The target is a bacterial protein annotated as a putative restriction endonuclease domain-containing protein.

Target sequence: MVTETTTTPKSSIIYPESDGQPMADNTKQFRWIVTIQGGIDSLFKDDPNVFVAGDLLWYPVEGNNKLRVAPDVMVAFGRPKGDRGSYLQWKEDNIPPQVVFEVWSPGNTLSEMTKKLEFYQRYGVEEYYLYDPDKIDLVGWIRNENQLTSIETINGWVSPRLGVRFELSEEGLELYRPDGRKFSTYLQVETQRQQAEERANRLAEKLRELGIDPDAM

Starting nanobody, numbered sequentially along the chain: EVQLVESGGGLVQPGGSLRLSCAASGFTFDDIYSIGWVRRAPGKGEELVARISLAFGATYYADSVKGRFTISADISKNTAYLQMNSLRVEDTAVYYCARREGFFGIRLDFDIWGQGTLVTVSS

Nothing here is measured at the bench; structures and effects on binding alike are a model's predictions.

## Variant 1: F103L

We begin with F103L, in the binder's CDR3 loop, and it is computed to be strongly unfavorable. Phe103 lies against the target's Trp104, Leu110, Leu130, Asp132, Asp137, Leu138 and Val139, and makes a backbone hydrogen bond to Asp137. With leucine, the model cannot place the binder reliably. In this starting design, the smaller side chain may leave too much of a largely hydrophobic patch uncovered. We keep the starting design as the running best.

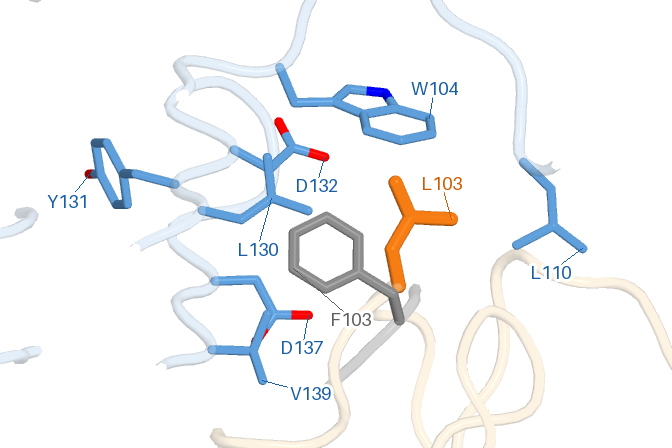
F103L, with the old side chain in gray, the new one in orange, and target residues including Trp104, Leu130 and Val139 in blue. Dashes in these pictures mark polar contacts in a single prediction; a bond that most other predictions lack is treated as absent in the text.

## Variant 2: R107Q

Further along CDR3, R107Q leaves the modelled interface essentially unchanged. Arg107 rests on the target's Ile136, while glutamine only grazes Lys135, Ile136, Ser169 and Glu170. The positive charge seems dispensable at this stage, but the substitution gains nothing and is set aside.

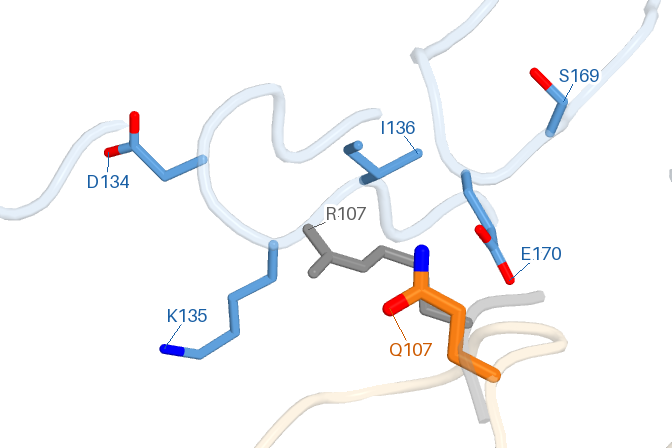
R107Q beside the target's Lys135, Ile136 and Glu170.

## Variant 3: F56E

With F56E, in CDR2, the modelled interface deteriorates sharply. Phe56 sits among the target's Leu110, Met113, Leu130 and Trp141, and the glutamate variant yields no convincing complex. Burying a carboxylate here would probably strip away its water without offering a charged partner in return.

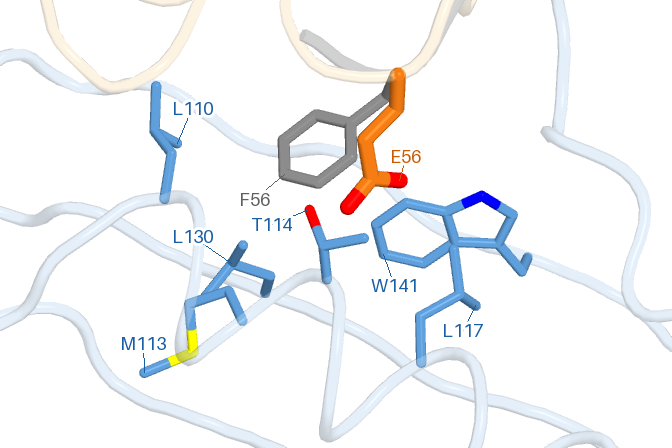
F56E, laid onto the earlier design's pose, among the target's Leu110, Met113, Leu130 and Trp141.

## Variant 4: F104V

Back in CDR3, F104V is computed to be strongly favorable. The binder's Phe104 only brushes the target strand at Asp137, Leu138 and Val139. Val104 forms a backbone-to-backbone hydrogen bond with Leu138, although the binder's Arg100 loses its hydrogen bond to the backbone of the target's Lys135.

Notice that changing a side chain produces a main-chain contact. Valine is compact and branched at its beta carbon, which suits an extended backbone, so it plausibly lets the loop lie closely along the strand. This variant becomes the running best.

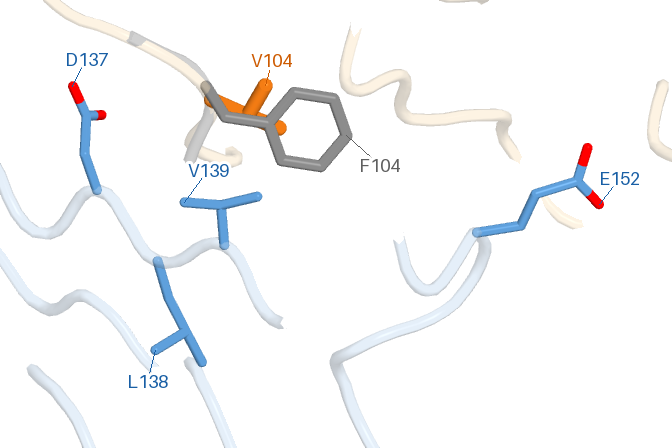
F104V alongside the target's Asp137, Leu138 and Val139.

## Variant 5: F103R

Adding F103R makes the modelled interface deteriorate severely. Phe103 still contacts the target's Trp104, Leu130 and Val139, among others, whereas arginine leaves the binder without a dependable position. The target's Asp132 and Asp137 are close by, but their charge apparently cannot repay the cost of putting arginine against so much nonpolar surface.

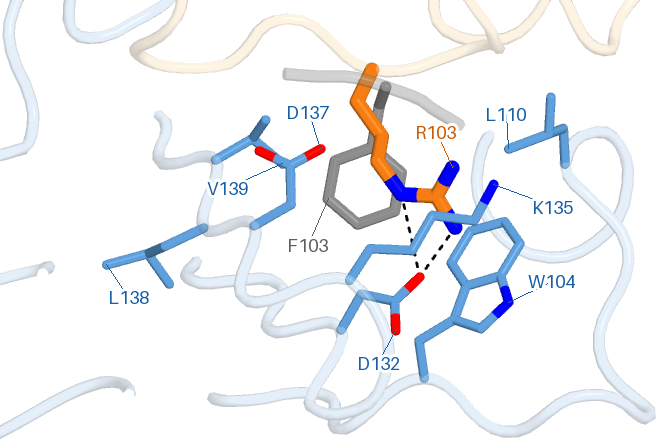
F103R near the target's Trp104, Asp132, Asp137 and Val139.

## Variant 6: F56I, R100H, I106N

Together, F56I, R100H and I106N are computed to be highly unfavorable. In the running best, Phe56 covers the target's hydrophobic patch around Trp141, Arg100 forms a salt bridge with the target's Asp137, and Ile106 leans on its Leu168 and Ser169. No trustworthy arrangement emerges for the variant. It gives up an aromatic ring, a reliable positive charge and a nonpolar contact at once, so we cannot apportion the blame.

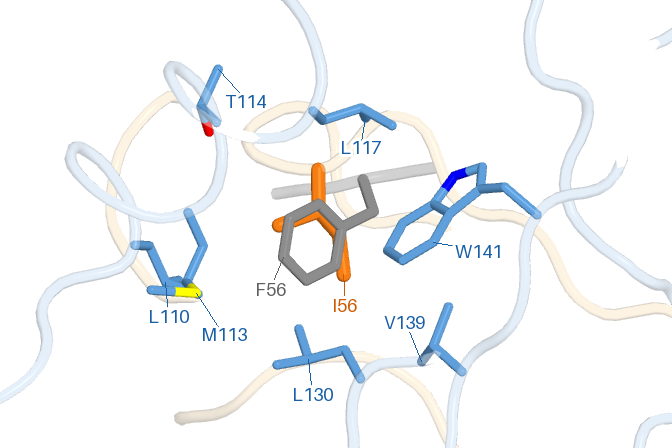
F56I facing the target's Leu110, Leu130, Val139 and Trp141.

## Variant 7: F56I, F103N, V104A

Next come F56I, F103N and V104A, and the modelled interface deteriorates greatly. Both phenylalanines contact the target's Leu130 and Val139, while Val104 bonds to the backbone of its Leu138. After the substitutions, the binder's placement is uncertain. Lost hydrophobic bulk is a reasonable explanation, though none of these changes is tested alone.

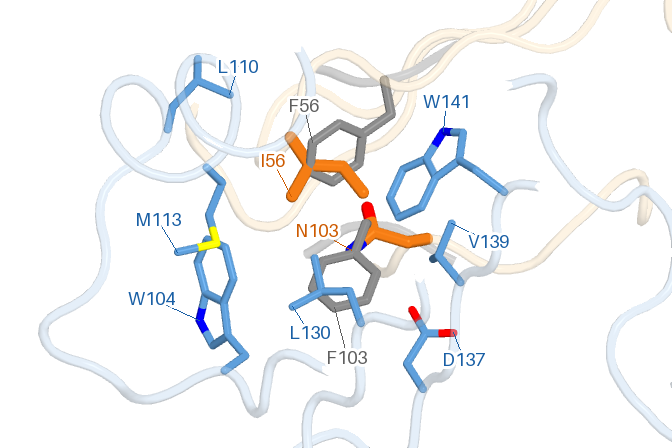
F103N and F56I with the target's Trp104, Leu130, Val139 and Trp141.

## Variant 8: I106P

The single CDR3 substitution I106P is computed to be very unfavorable. Isoleucine touches the target's Leu168 and Ser169, and proline retains only Leu168. The backbone hydrogen bond between the binder's Val104 and the target's Leu138 also disappears. Proline restricts the main chain, and with these neighbors it may pull the loop out of line with the strand.

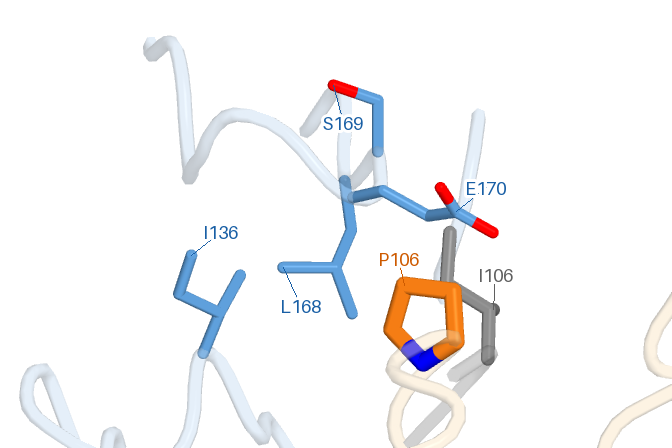
I106P next to the target's Ile136, Leu168, Ser169 and Glu170.

## Variant 9: V104H

When we make V104H, the modelled interface deteriorates dramatically. Valine supports the backbone pairing with the target's Leu138; with histidine, the model finds no clear way to dock the binder. Phenylalanine also does much worse than valine here, which suggests that a ring fits poorly beside this strand.

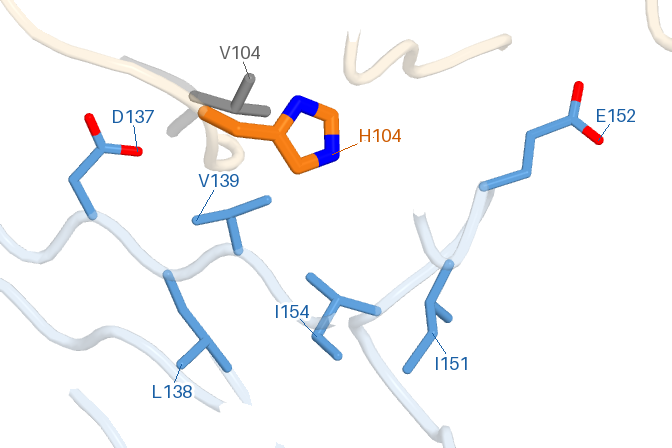
V104H by the target's Asp137, Leu138 and Val139.

## Variant 10: F56Q, T59N, R107N

The combination of F56Q, T59N and R107N is computed to be strongly unfavorable. Beforehand, Phe56 occupies its hydrophobic patch, Thr59 in CDR2 skims the target's Ile151 and Glu152, and Arg107 contacts the target's Ile136 and hydrogen-bonds to the backbone of Glu170. Afterward, there is no reliable complex to inspect. A polar residue at 56 is a plausible culprit, given F56E, but either asparagine could contribute.

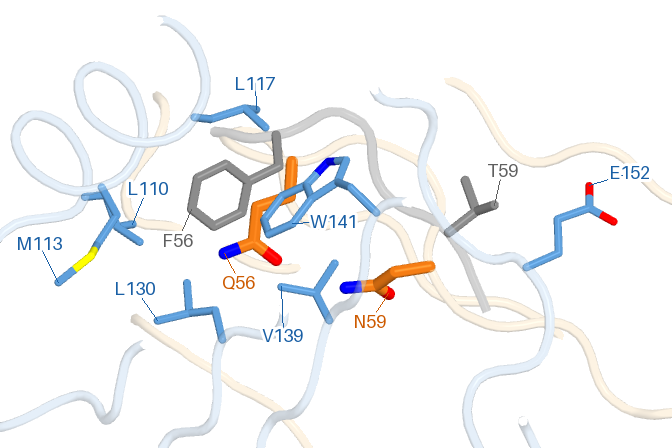
F56Q and T59N, laid onto the earlier design's pose, with the target's Leu110, Trp141 and Glu152.

## Variant 11: I32K, F103L, I106P

Now we combine I32K, F103L and I106P, and the modelled interface improves. In CDR1, Lys32 makes only glancing contact with the target's Leu110, as isoleucine does. Leu103 keeps the contacts with the target's Leu130, Asp137 and Val139, and the backbone hydrogen bond to Asp137, but gives up Trp104, Asp132 and Leu138. Pro106 reaches the target's Ile136 and Glu170 as well as Leu168 and Ser169. Meanwhile, Phe56 exchanges contact with the target's Leu130 for Leu117.

Recall that F103L and I106P are each very unfavorable alone, although F103L is tried before Val104 arrives. Perhaps a smaller residue at 103 lets the loop accommodate proline while staying paired with the strand. The contacts reveal no role for Lys32, and no single substitution can take the credit. All three join Val104 in the running best.

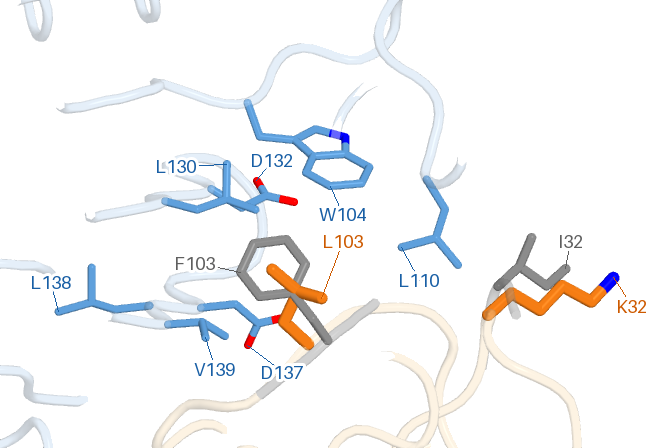
F103L and I32K with the target's Leu110, Leu130, Asp137 and Val139.

## Variant 12: G57Y, P106M, R107N

On this new background, G57Y, P106M and R107N are computed to be highly unfavorable. Gly57, in CDR2, scarcely reaches the target's Ser150, while Pro106 and Arg107 both lie against its Ile136 and Glu170. The variant cannot be positioned with confidence. Crowding by tyrosine, a looser loop and a shorter reach at 107 are all possible causes.

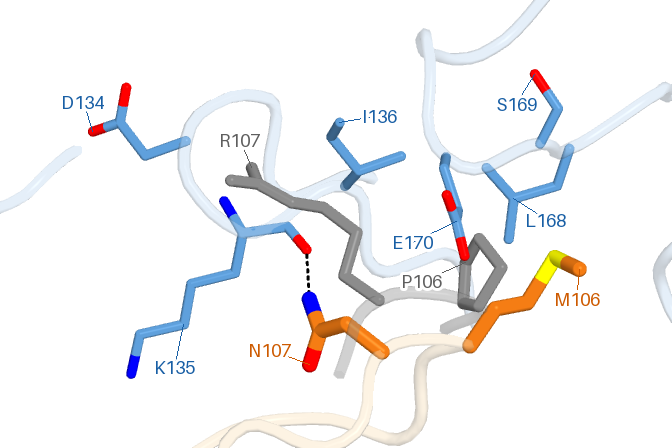
P106M and R107N near the target's Ile136, Leu168 and Glu170.

## Variant 13: F56L, R100Q, R107T

With F56L, R100Q and R107T, we see the modelled interface deteriorate steeply. These substitutions remove the ring that meets the target's Leu110, Leu117 and Trp141, the charge that pairs with Asp137, and the long side chain that rests on Ile136 and Glu170. The prediction settles on no definite binding mode, and any of these losses might be responsible.

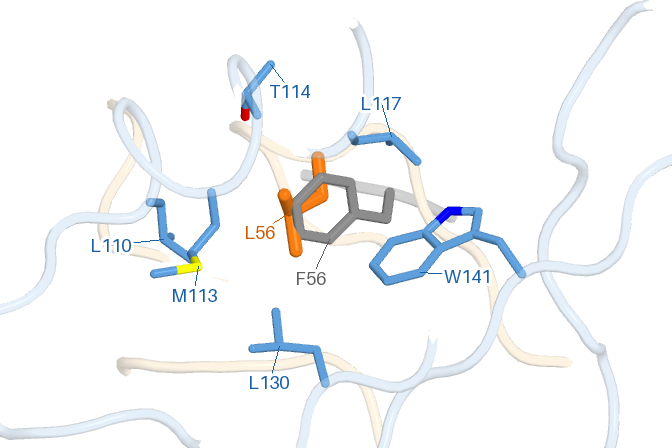
F56L among the target's Leu110, Leu117 and Trp141.

## Variant 14: R107A

Taken alone, R107A is computed to be unfavorable. Alanine loses arginine's contacts with the target's Ile136 and Glu170 and just grazes Lys135. The binder's Gly105 also loses its backbone hydrogen bond to the target's Asp137, although Arg100 regains its bond to the Lys135 backbone. Since glutamine is tolerated in the starting design, a long, flexible side chain may matter more here than charge.

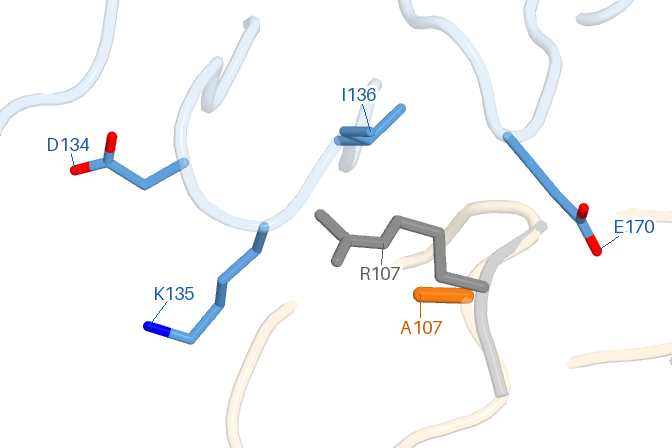
R107A beside the target's Lys135, Ile136 and Glu170.

## Variant 15: R100G, G102W, L103M

We change CDR3 with R100G, G102W and L103M, and the modelled interface deteriorates severely. All three original residues lie near the target's Asp137: Arg100 makes the salt bridge, Gly102 touches it lightly, and Leu103 makes a backbone hydrogen bond to it. No credible docking results for the variant. The missing charge or tryptophan's bulk could explain this, but we cannot separate either from the methionine.

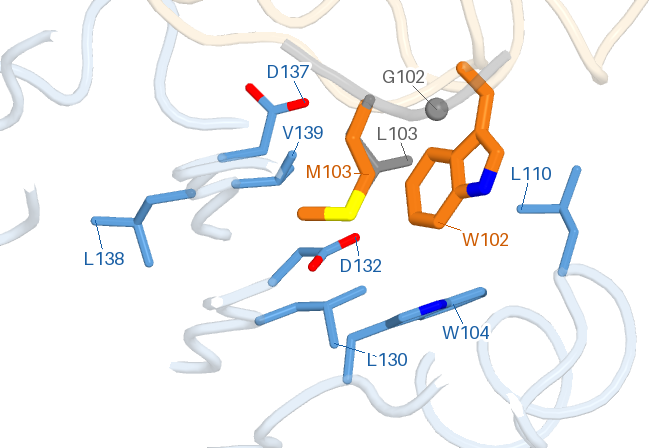
L103M and G102W with the target's Trp104, Leu130, Asp137 and Val139.

## Variant 16: V104L

The conservative substitution V104L is computed to be unfavorable. Leucine preserves the backbone bond with the target's Leu138 and adds contact with Val139, while the binder's Ala58 loses its own contact with Val139. Elsewhere, Phe56 recovers contact with the target's Leu130, and Arg100 its hydrogen bond to the Lys135 backbone. With such gains, the contacts alone do not explain the outcome. Valine's compact, beta-branched shape may simply suit the strand better.

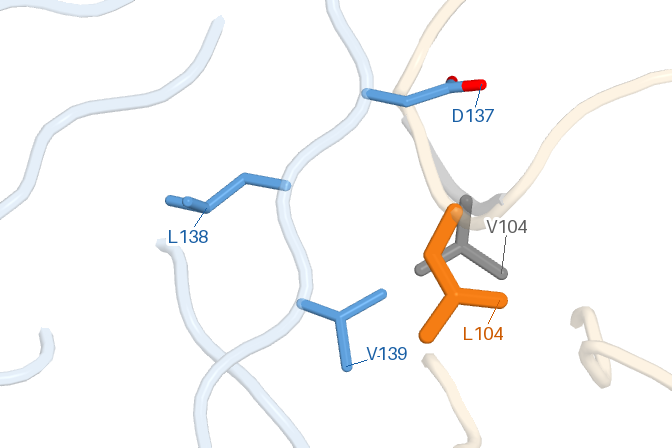
V104L alongside the target's Asp137, Leu138 and Val139.

## Variant 17: R107Y

With R107Y, the modelled interface deteriorates sharply. Arginine lies along the target's Ile136 and Glu170, whereas tyrosine leaves the binder's position unresolved. A rigid ring may be unable to follow a surface that flexible arginine, or glutamine in the starting design, can adapt to. The running best keeps Arg107.

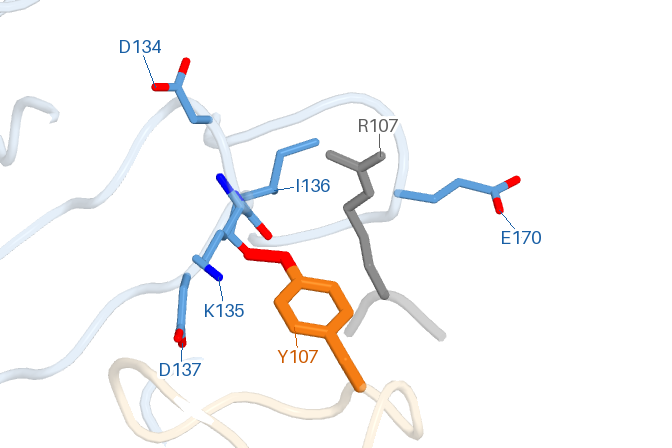
R107Y near the target's Lys135, Ile136 and Glu170.

## What the predictions favor

The best design overall is variant 11, carrying I32K, F103L, F104V and I106P. Its modelled interface is greatly improved over the start and is predicted with confidence.

Its sequence is: EVQLVESGGGLVQPGGSLRLSCAASGFTFDDKYSIGWVRRAPGKGEELVARISLAFGATYYADSVKGRFTISADISKNTAYLQMNSLRVEDTAVYYCARREGLVGPRLDFDIWGQGTLVTVSS

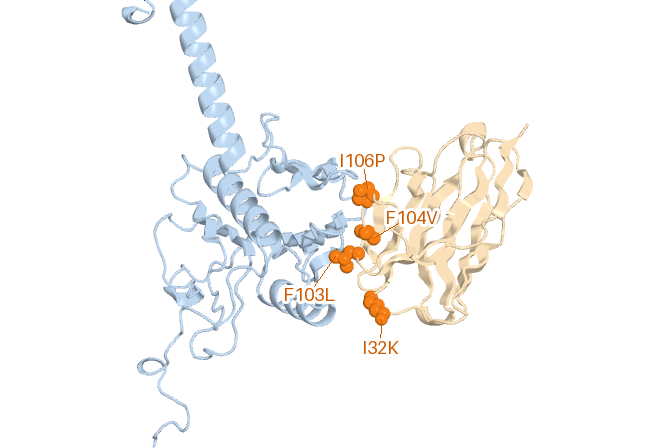
The whole final complex, with the target in pale blue, the binder in pale orange, and side chains that differ from the start as orange spheres.

So what does this target want? The predictions favor a CDR3 whose backbone runs along the target strand, with Leu103 and Gly105 hydrogen-bonding to the target's Asp137, and Val104 to its Leu138. Valine is the preferred residue among those tried at 104. Position 103 calls for a hydrophobic side chain against the target's Leu130 and Val139. Phenylalanine there works with isoleucine at 106, while Leu103 and Pro106 are favored only in the design that combines them with Lys32 and Val104.

In CDR2, the predictions favor Phe56 against the target's Leu110, Leu117 and Trp141, flanked by the binder's small Ala55 and Ala58. Arg100 supplies a salt bridge to the target's Asp137, though it is never changed alone. Position 107 suits a long, flexible polar side chain near the target's Ile136 and Glu170. Framework Lys66 touches the target's Thr153, but its importance is untested.

The predictions argue against charge in the hydrophobic sites at 56 and 103, against rings or extra length at 104, and against alanine or tyrosine at 107. Above all, they favor combinations of side chains that keep the CDR3 backbone paired with the target strand.